# Mutations in a nanobody directed at a RES family NAD+ phosphorylase

The target is a RES family NAD+ phosphorylase from Pseudomonadota, or possibly one domain of it.

Target sequence: MDKRPPCKPTARAPWAYGVPNASVVMAAFLHASPGGLRFSDPSLGAWYGSTHPNTALLEVANGLRKEIALSALTQKSETYRQYRADLNGDYVDIFGAHPEYHDPDDASYPVAQAFGRRVRDEGTRAGIRYESVRHAGHENWVCFRPSLIQNVTQAKHFRIEVPRTGRVVVRQPS

Starting nanobody, numbered sequentially along the chain: EVQLVESGGGVVQPGGSLRLSCVASRISISNDNMAWYRQTPGNQRDWLATIAPDGRTSYADSVKGRFTVSRDNAKNTVYLQMNSLRPEDTALYYCRDLFNNYWGQGTLVTVSS

Predicted structure:
């Protein structure tokens, strides 16, 4: 899943050079969410992805629902571009383990973000493989090293309409 | 060789308290998330609590409000304060360095009348 909120760059981010679609990769690292994501605090973003497209859509929809809950809006509609990429390197595998990092609410984010920072700062592992909270049994991946995100291609784009309560609608513009 | 050594287990009556310690040697744990787990025979190890390097914590619902994890980085030690113990808390208790994936050997807690 690739969401591009506004963010400020940090000096700690490694830059990808000489790879196709390098600007797309670097945007994921420079545009961190204000509260961060599960394994990355707001100081530096990371590339998050799912192996199944529906998993990524559920993650994005959950993020939009949380934004609505923090606002006066009754719904929100956003357009997202699907990107495909190969994630190279060795990953810390916590799939089916470490319930301490898999809380559906953001309560586990402080300890999960600390773990992500340690993995990033240590530098021998590219990121983390973990189970999707929103789509049980399915994989999510986070990569902390832009140079290990390769063969990035654009795919479908989607319009995701999320009401404050009730059913999420996903449409592919033709 | 790297070791995590748990201590402080024992036999206690229901409603009682125990304080477990986990001392690390040959590694520094000051930059790592540390966690406590427990295990009953024939079951997987259950996560109980995690503490980040900066002291932020997270707890499993089964122990929230009764157990408190803390750390003393200068002593390379993590603690688990267990209050209001119940018979179902009887288990072998392990600490774990979550980054390096080291486990202690465990300390036994028995809650019995």
């Amino acid at each position: 899943m690739d969401k591009r909120p506004p963010c400020k760059p940090t000096a700690r981010a490694p830059w990808a050079y000489g790879v196709p679609n390098a600007s797309v990769v670097m945007a994921a690292f420079l545009h961190a969410s204000p509260g961060g994501l599960r394994f990355s605090d707001p100081s530096l973003g990371a590339w998050y992805g799912s192996t199944h497209p529906n998993t990524a859509l559920l993650e994005v929809a959950n993020g939009l629902r949380k934004e609505i809950a923090l606002s006066a809006l009754t719904q929100k509609s956003e357009t997202y571009r699907q990107y495909r990429a190969d994630l190279n390197g060795d990953y810390v595998d916590i799939f089916g383990a470490h319930p301490e990092y898999h809380d559906p609410d953001d309560a586990s984010y402080p300890v999960a973000q600390a773990f992500g920072r340690r993995v990033r700062d240590e530098g021998t592992r590219a990121g983390i493989r973990y189970e999707s909270v929103r789509h049980a049994g399915h994989e999510n991946w986070v990569c902390f090293r832009p140079s290990l995100i390769q063969n990035v291609t654009q795919a479908k784009h989607f319009r995701i309409e999320v009401p404050r309560t009730g059913r999420v609608v996903v449409r592919q513009p033709s | 060789e790297v070791q995590l050594v748990e201590s402080g287990g024992g036999v206690v009556q229901p409603g009682g308290s125990l304080r477990l310690s986990c001392v690390a040697s040959r590694i520094s744990i000051s930059n790592d998330n540390m966690a406590w787990y427990r295990q009953t025979p024939g079951n997987q190890r259950d996560w109980l609590a995690t503490i980040a390097p900066d002291g932020r914590t997270s707890y499993a619902d089964s122990v929230k409000g009764r157990f408190t994890v803390s750390r003393d980085n200068a002593k390379n030690t993590v603690y688990l304060q267990m209050n209001s113990l119940r018979p179902e808390d009887t288990a072998l208790y392990y600490c774990r360095d979550l980054f390096n994936n080291y486990w202690g050997q465990g300390t036994l807690v028995t809650v019995s009348s």

All structures here are computed, and every change in binding is a prediction rather than a measurement.

## 1. N33→I

Introducing N33→I gives a large decline in predicted binding relative to the template, the best design so far and at this point the starting nanobody. In CDR1, N33 hydrogen-bonds to the target's Y101 and to the backbone of its V111. The isoleucine side chain can form neither bond, which may explain why the variant has no reliable pose.

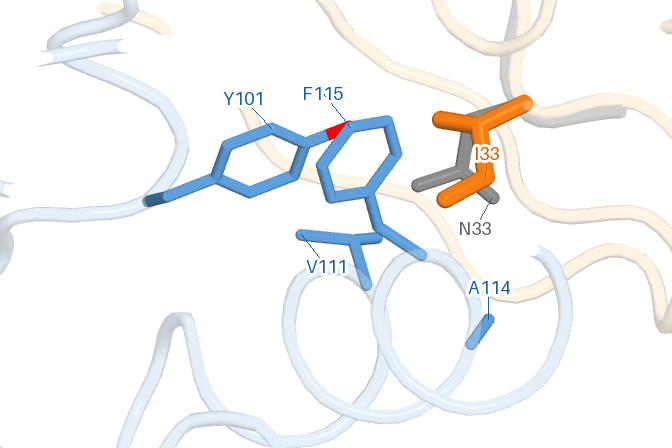
N33→I laid onto the template's pose near target Y101, V111, A114 and F115, with the old side chain gray, the new one orange and target residues blue. Here and below, any dashes link polar atoms that lie close in one sampled model; the description keeps to bonds found in a majority of the models.

## 2. F99→Y

The computed verdict on F99→Y is a large loss. The binder's F99, in CDR3, packs against R118, V119 and E122 on a target helix, whereas the tyrosine variant cannot be placed with confidence. Tyrosine adds only a hydroxyl, so the site may lack room or a bonding partner for it.

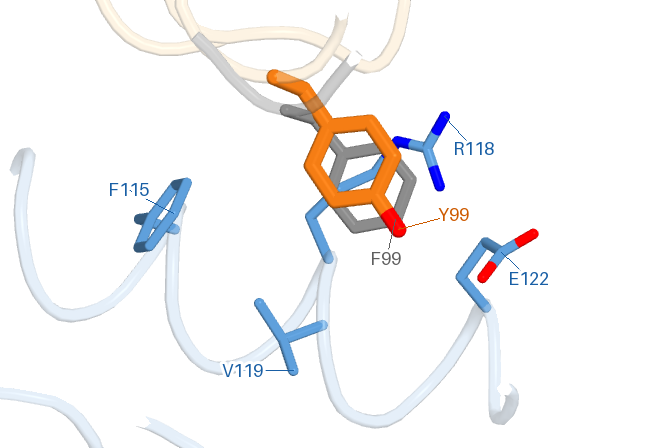
F99→Y with target F115, R118, V119 and E122.

## 3. R96→L

The R96→L variant's predicted grip on the target is tighter than before. At the base of CDR3, arginine and leucine alike only graze the target's H98, so the contacts do not explain the gain. Removing a charge or altering the support for the loop might contribute. This variant becomes the template.

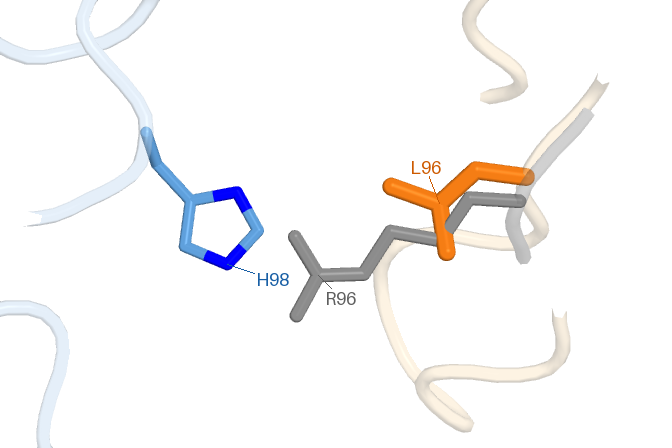
R96→L beside target H98.

## 4. F99→K

With F99→K, predicted binding suffers badly. In the current template, F99 lies against the target's F115 as well as R118, V119 and E122, but lysine yields no dependable pose. Although it could in principle pair with E122, it gives up the flat hydrophobic ring and would bring a positive charge close to R118.

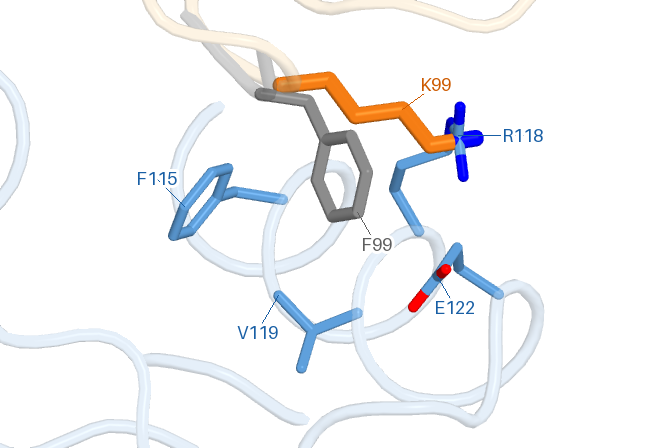
F99→K laid onto the template's pose, with target F115, R118, V119 and E122.

## 5. P53→A

Introduce P53→A and the result is a steep drop in computed binding. P53, in CDR2, only brushes the target's A114, yet the alanine variant's position on the target is uncertain. So light a contact hardly accounts for this, and proline may matter more for restraining the loop's backbone.

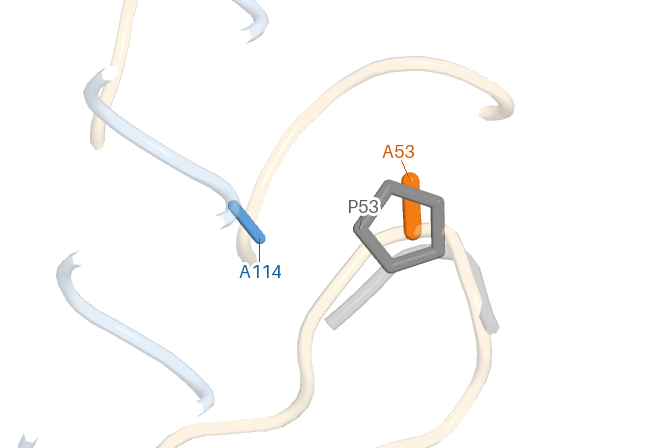
P53→A beside target A114.

## 6. N101→D

For N101→D, the predicted verdict is neutral. The binder's N101, in CDR3, has no stable contact with the target, and aspartate reaches H98 only marginally. Nearby, the binder's L98 gains packing against target E100, with no evident benefit. This peripheral position appears to tolerate a negative charge, but the mutation is not retained.

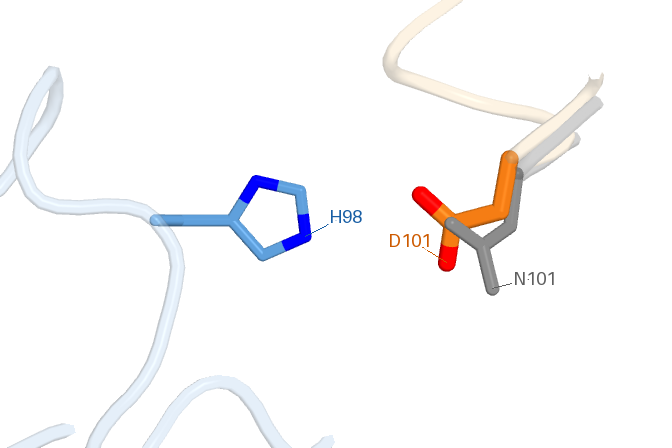
N101→D beside target H98.

## 7. N33→F

The N33→F variant is predicted to hold the target far more loosely than the template does. The asparagine's hydrogen bonds to target Y101 and the V111 backbone disappear, and the nanobody adopts a different pose, with the new ring against F115 and R118. This hydrophobic packing seems a poor substitute for a small side chain making directed polar bonds.

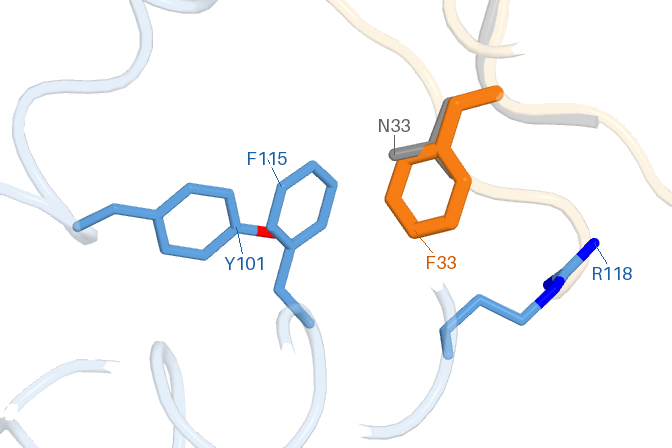
N33→F with the old binder laid onto the new pose, showing target Y101, F115 and R118.

## 8. F99→V

In the case of F99→V, modelled binding weakens sharply. The ring's contacts with target F115, R118, V119 and E122 give way to a complex with no trustworthy arrangement. Valine is hydrophobic, but probably too short to span these residues.

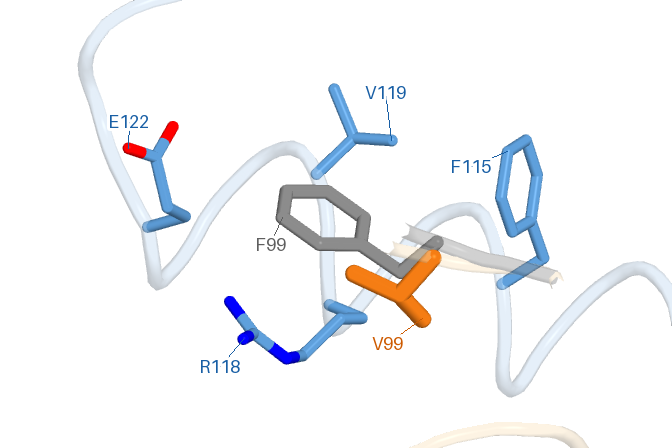
F99→V laid onto the template's pose, with target F115, R118, V119 and E122.

## 9. F99→Y

Introducing F99→Y, this time alongside L96, produces a large decline in predicted binding. As before, no convincing pose emerges to replace the phenylalanine's packing on target F115, R118, V119 and E122. An aromatic ring seems insufficient if it carries a polar tip.

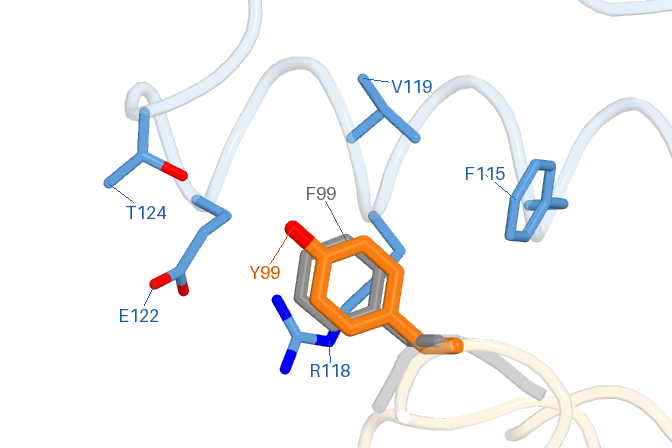
F99→Y with target F115, R118, V119, E122 and T124.

## 10. A52→G

The verdict computed for A52→G is a heavy loss. A52, in CDR2, rests against the target's V111, and the glycine variant finds no well-defined pose. Deleting the methyl group removes a small hydrophobic contact and frees the backbone, and either effect could be responsible.

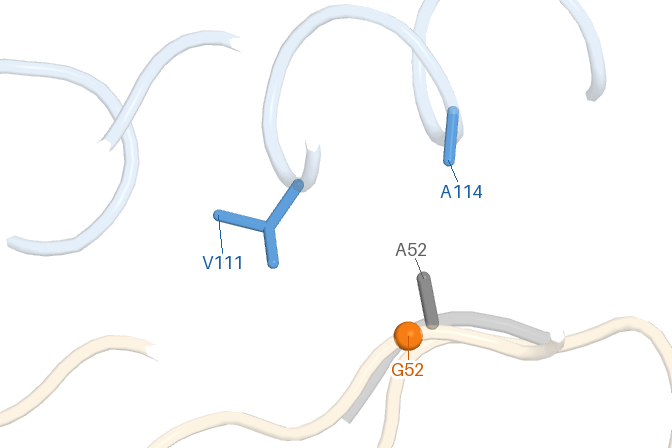
A52→G with target V111 and A114.

## 11. F99→L

The expected grip of the F99→L variant is much looser than the template's. Where phenylalanine covers target F115, R118, V119 and E122, leucine leaves the docking unresolved. Since even this sizeable nonpolar side chain falls short, the site appears to select for the ring's flat shape as well as its hydrophobicity.

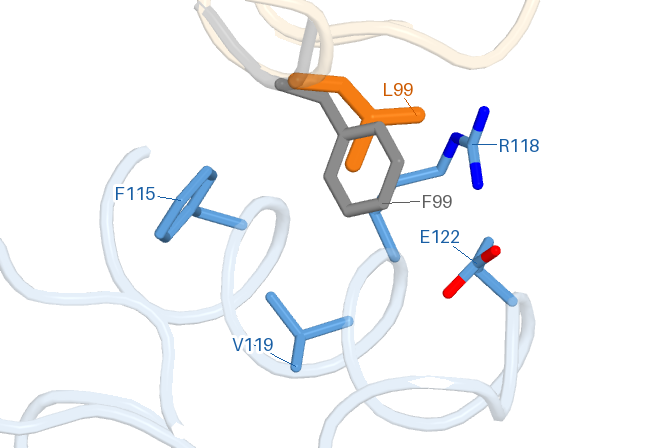
F99→L laid onto the template's pose, with target F115, R118, V119 and E122.

## 12. L98→P

With L98→P, predicted binding improves greatly. In CDR3, L98 lightly touches the target's H98, E100, Y101 and F115, and proline keeps all of these faint contacts except the one with E100. That glutamate also changes partners, losing its hydrogen bond to the binder's framework Y37 and gaining one to T50 in CDR2.

Proline adds no contact of its own, so the benefit plausibly comes from stiffening the loop next to F99, from the rearrangement around E100, or from both. The template now carries L96 and P98.

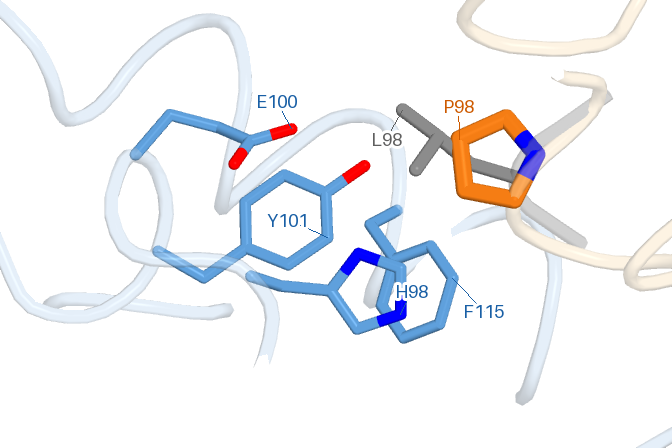
L98→P with target H98, E100, Y101 and F115.

## 13. F99→V

Introduce F99→V next to the new proline and computed binding falls a long way. F99 still packs on target F115, R118, V119 and E122 in the template, while valine again leaves the pose in doubt. Whatever P98 contributes, it does not appear to compensate for the missing ring.

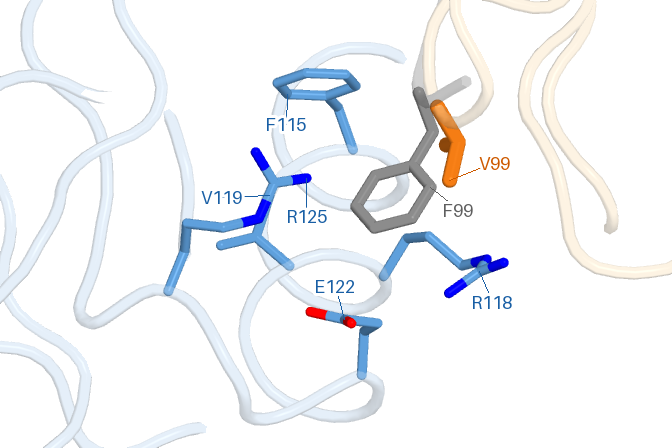
F99→V laid onto the template's pose, with target F115, R118, V119, E122 and R125.

## 14. S58→Y

The predicted verdict on S58→Y is a gain. In CDR2, S58 packs only against the target's V111. Tyrosine keeps that contact, extends to E100, D103, A107 and S108, and hydrogen-bonds to D103 in a target loop. The patch offers both surface for a ring and an acceptor for a hydroxyl, which likely explains why tyrosine suits it. Y58 joins L96 and P98 in the template.

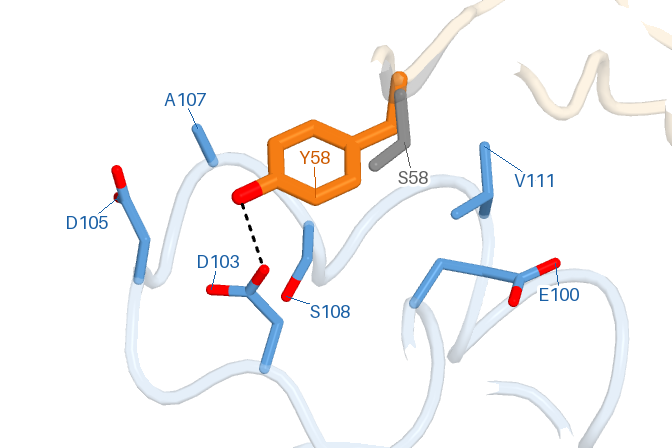
S58→Y with target E100, D103, D105, A107, S108 and V111.

## 15. N33→D

The N33→D variant's modelled hold on the target is far weaker than before. N33 bonds to target Y101 and the V111 backbone, whereas aspartate, despite its similar size, gives no credible pose. It adds a negative charge and lacks the amide's hydrogen-bond donor. Taken with isoleucine and phenylalanine, this suggests that the site needs the neutral amide itself.

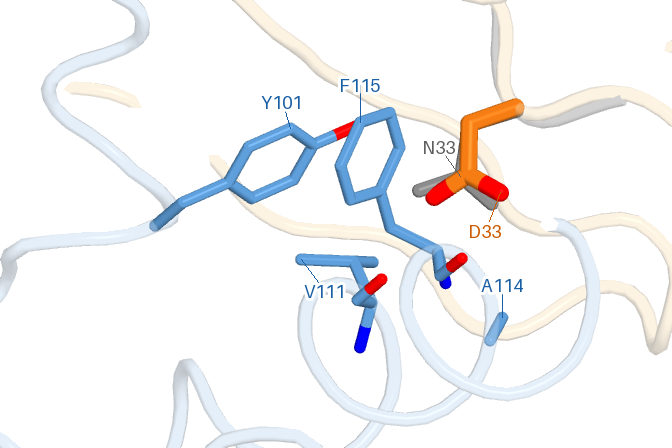
N33→D laid onto the template's pose, with target Y101, V111, A114 and F115.

## 16. A35→L

As for A35→L, predicted binding suffers severely. A35, in CDR1, makes only glancing contact with the target's E100, and the leucine variant cannot be positioned reliably. The larger side chain may crowd that glutamate or the neighbouring binder residues.

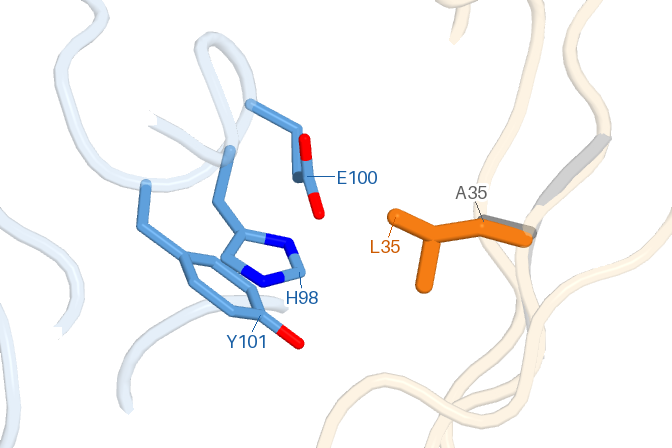
A35→L with target H98, E100 and Y101.

## The final design and what the target favors

The best design combines S58→Y, R96→L and L98→P. Its interface is modelled with confidence, and its predicted binding is far better than that of the starting nanobody.

Final sequence: EVQLVESGGGVVQPGGSLRLSCVASRISISNDNMAWYRQTPGNQRDWLATIAPDGRTYYADSVKGRFTVSRDNAKNTVYLQMNSLRPEDTALYYCLDPFNNYWGQGTLVTVSS

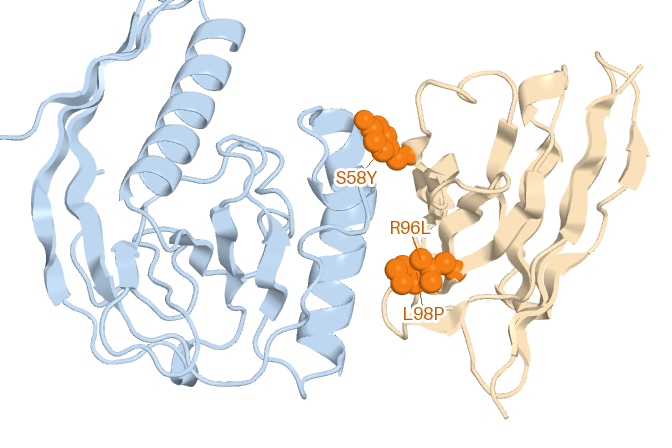
The final complex, with the target pale blue, the binder pale orange and the side chains that differ from the start as orange spheres.

The predictions favor a binder that keeps two anchors on this mostly helical site: the amide of N33, bonded to target Y101 and the V111 backbone, and the unsubstituted ring of F99, against target R118, V119 and E122. They also favor tyrosine at binder position 58, where it broadens the packing and bonds to target D103. In CDR3, proline at 98 and leucine at 96 are preferred, probably for indirect reasons.

Around these positions, the binder's D32 forms a salt bridge with target R118, and its R56 packs on P110. Its W47 and T50 both hydrogen-bond to target E100 and pack against P99 and V111, respectively. None of these four is mutated here, so their importance is inferred from the modelled structure alone.

The predictions argue against hydrophobic or acidic replacements for the binder's N33, and against hydroxylated, charged or aliphatic replacements for its F99. They likewise disfavor enlarging A35 to leucine or loosening CDR2 with A52→G or P53→A, since even residues with little target contact can be needed for a well-defined predicted complex.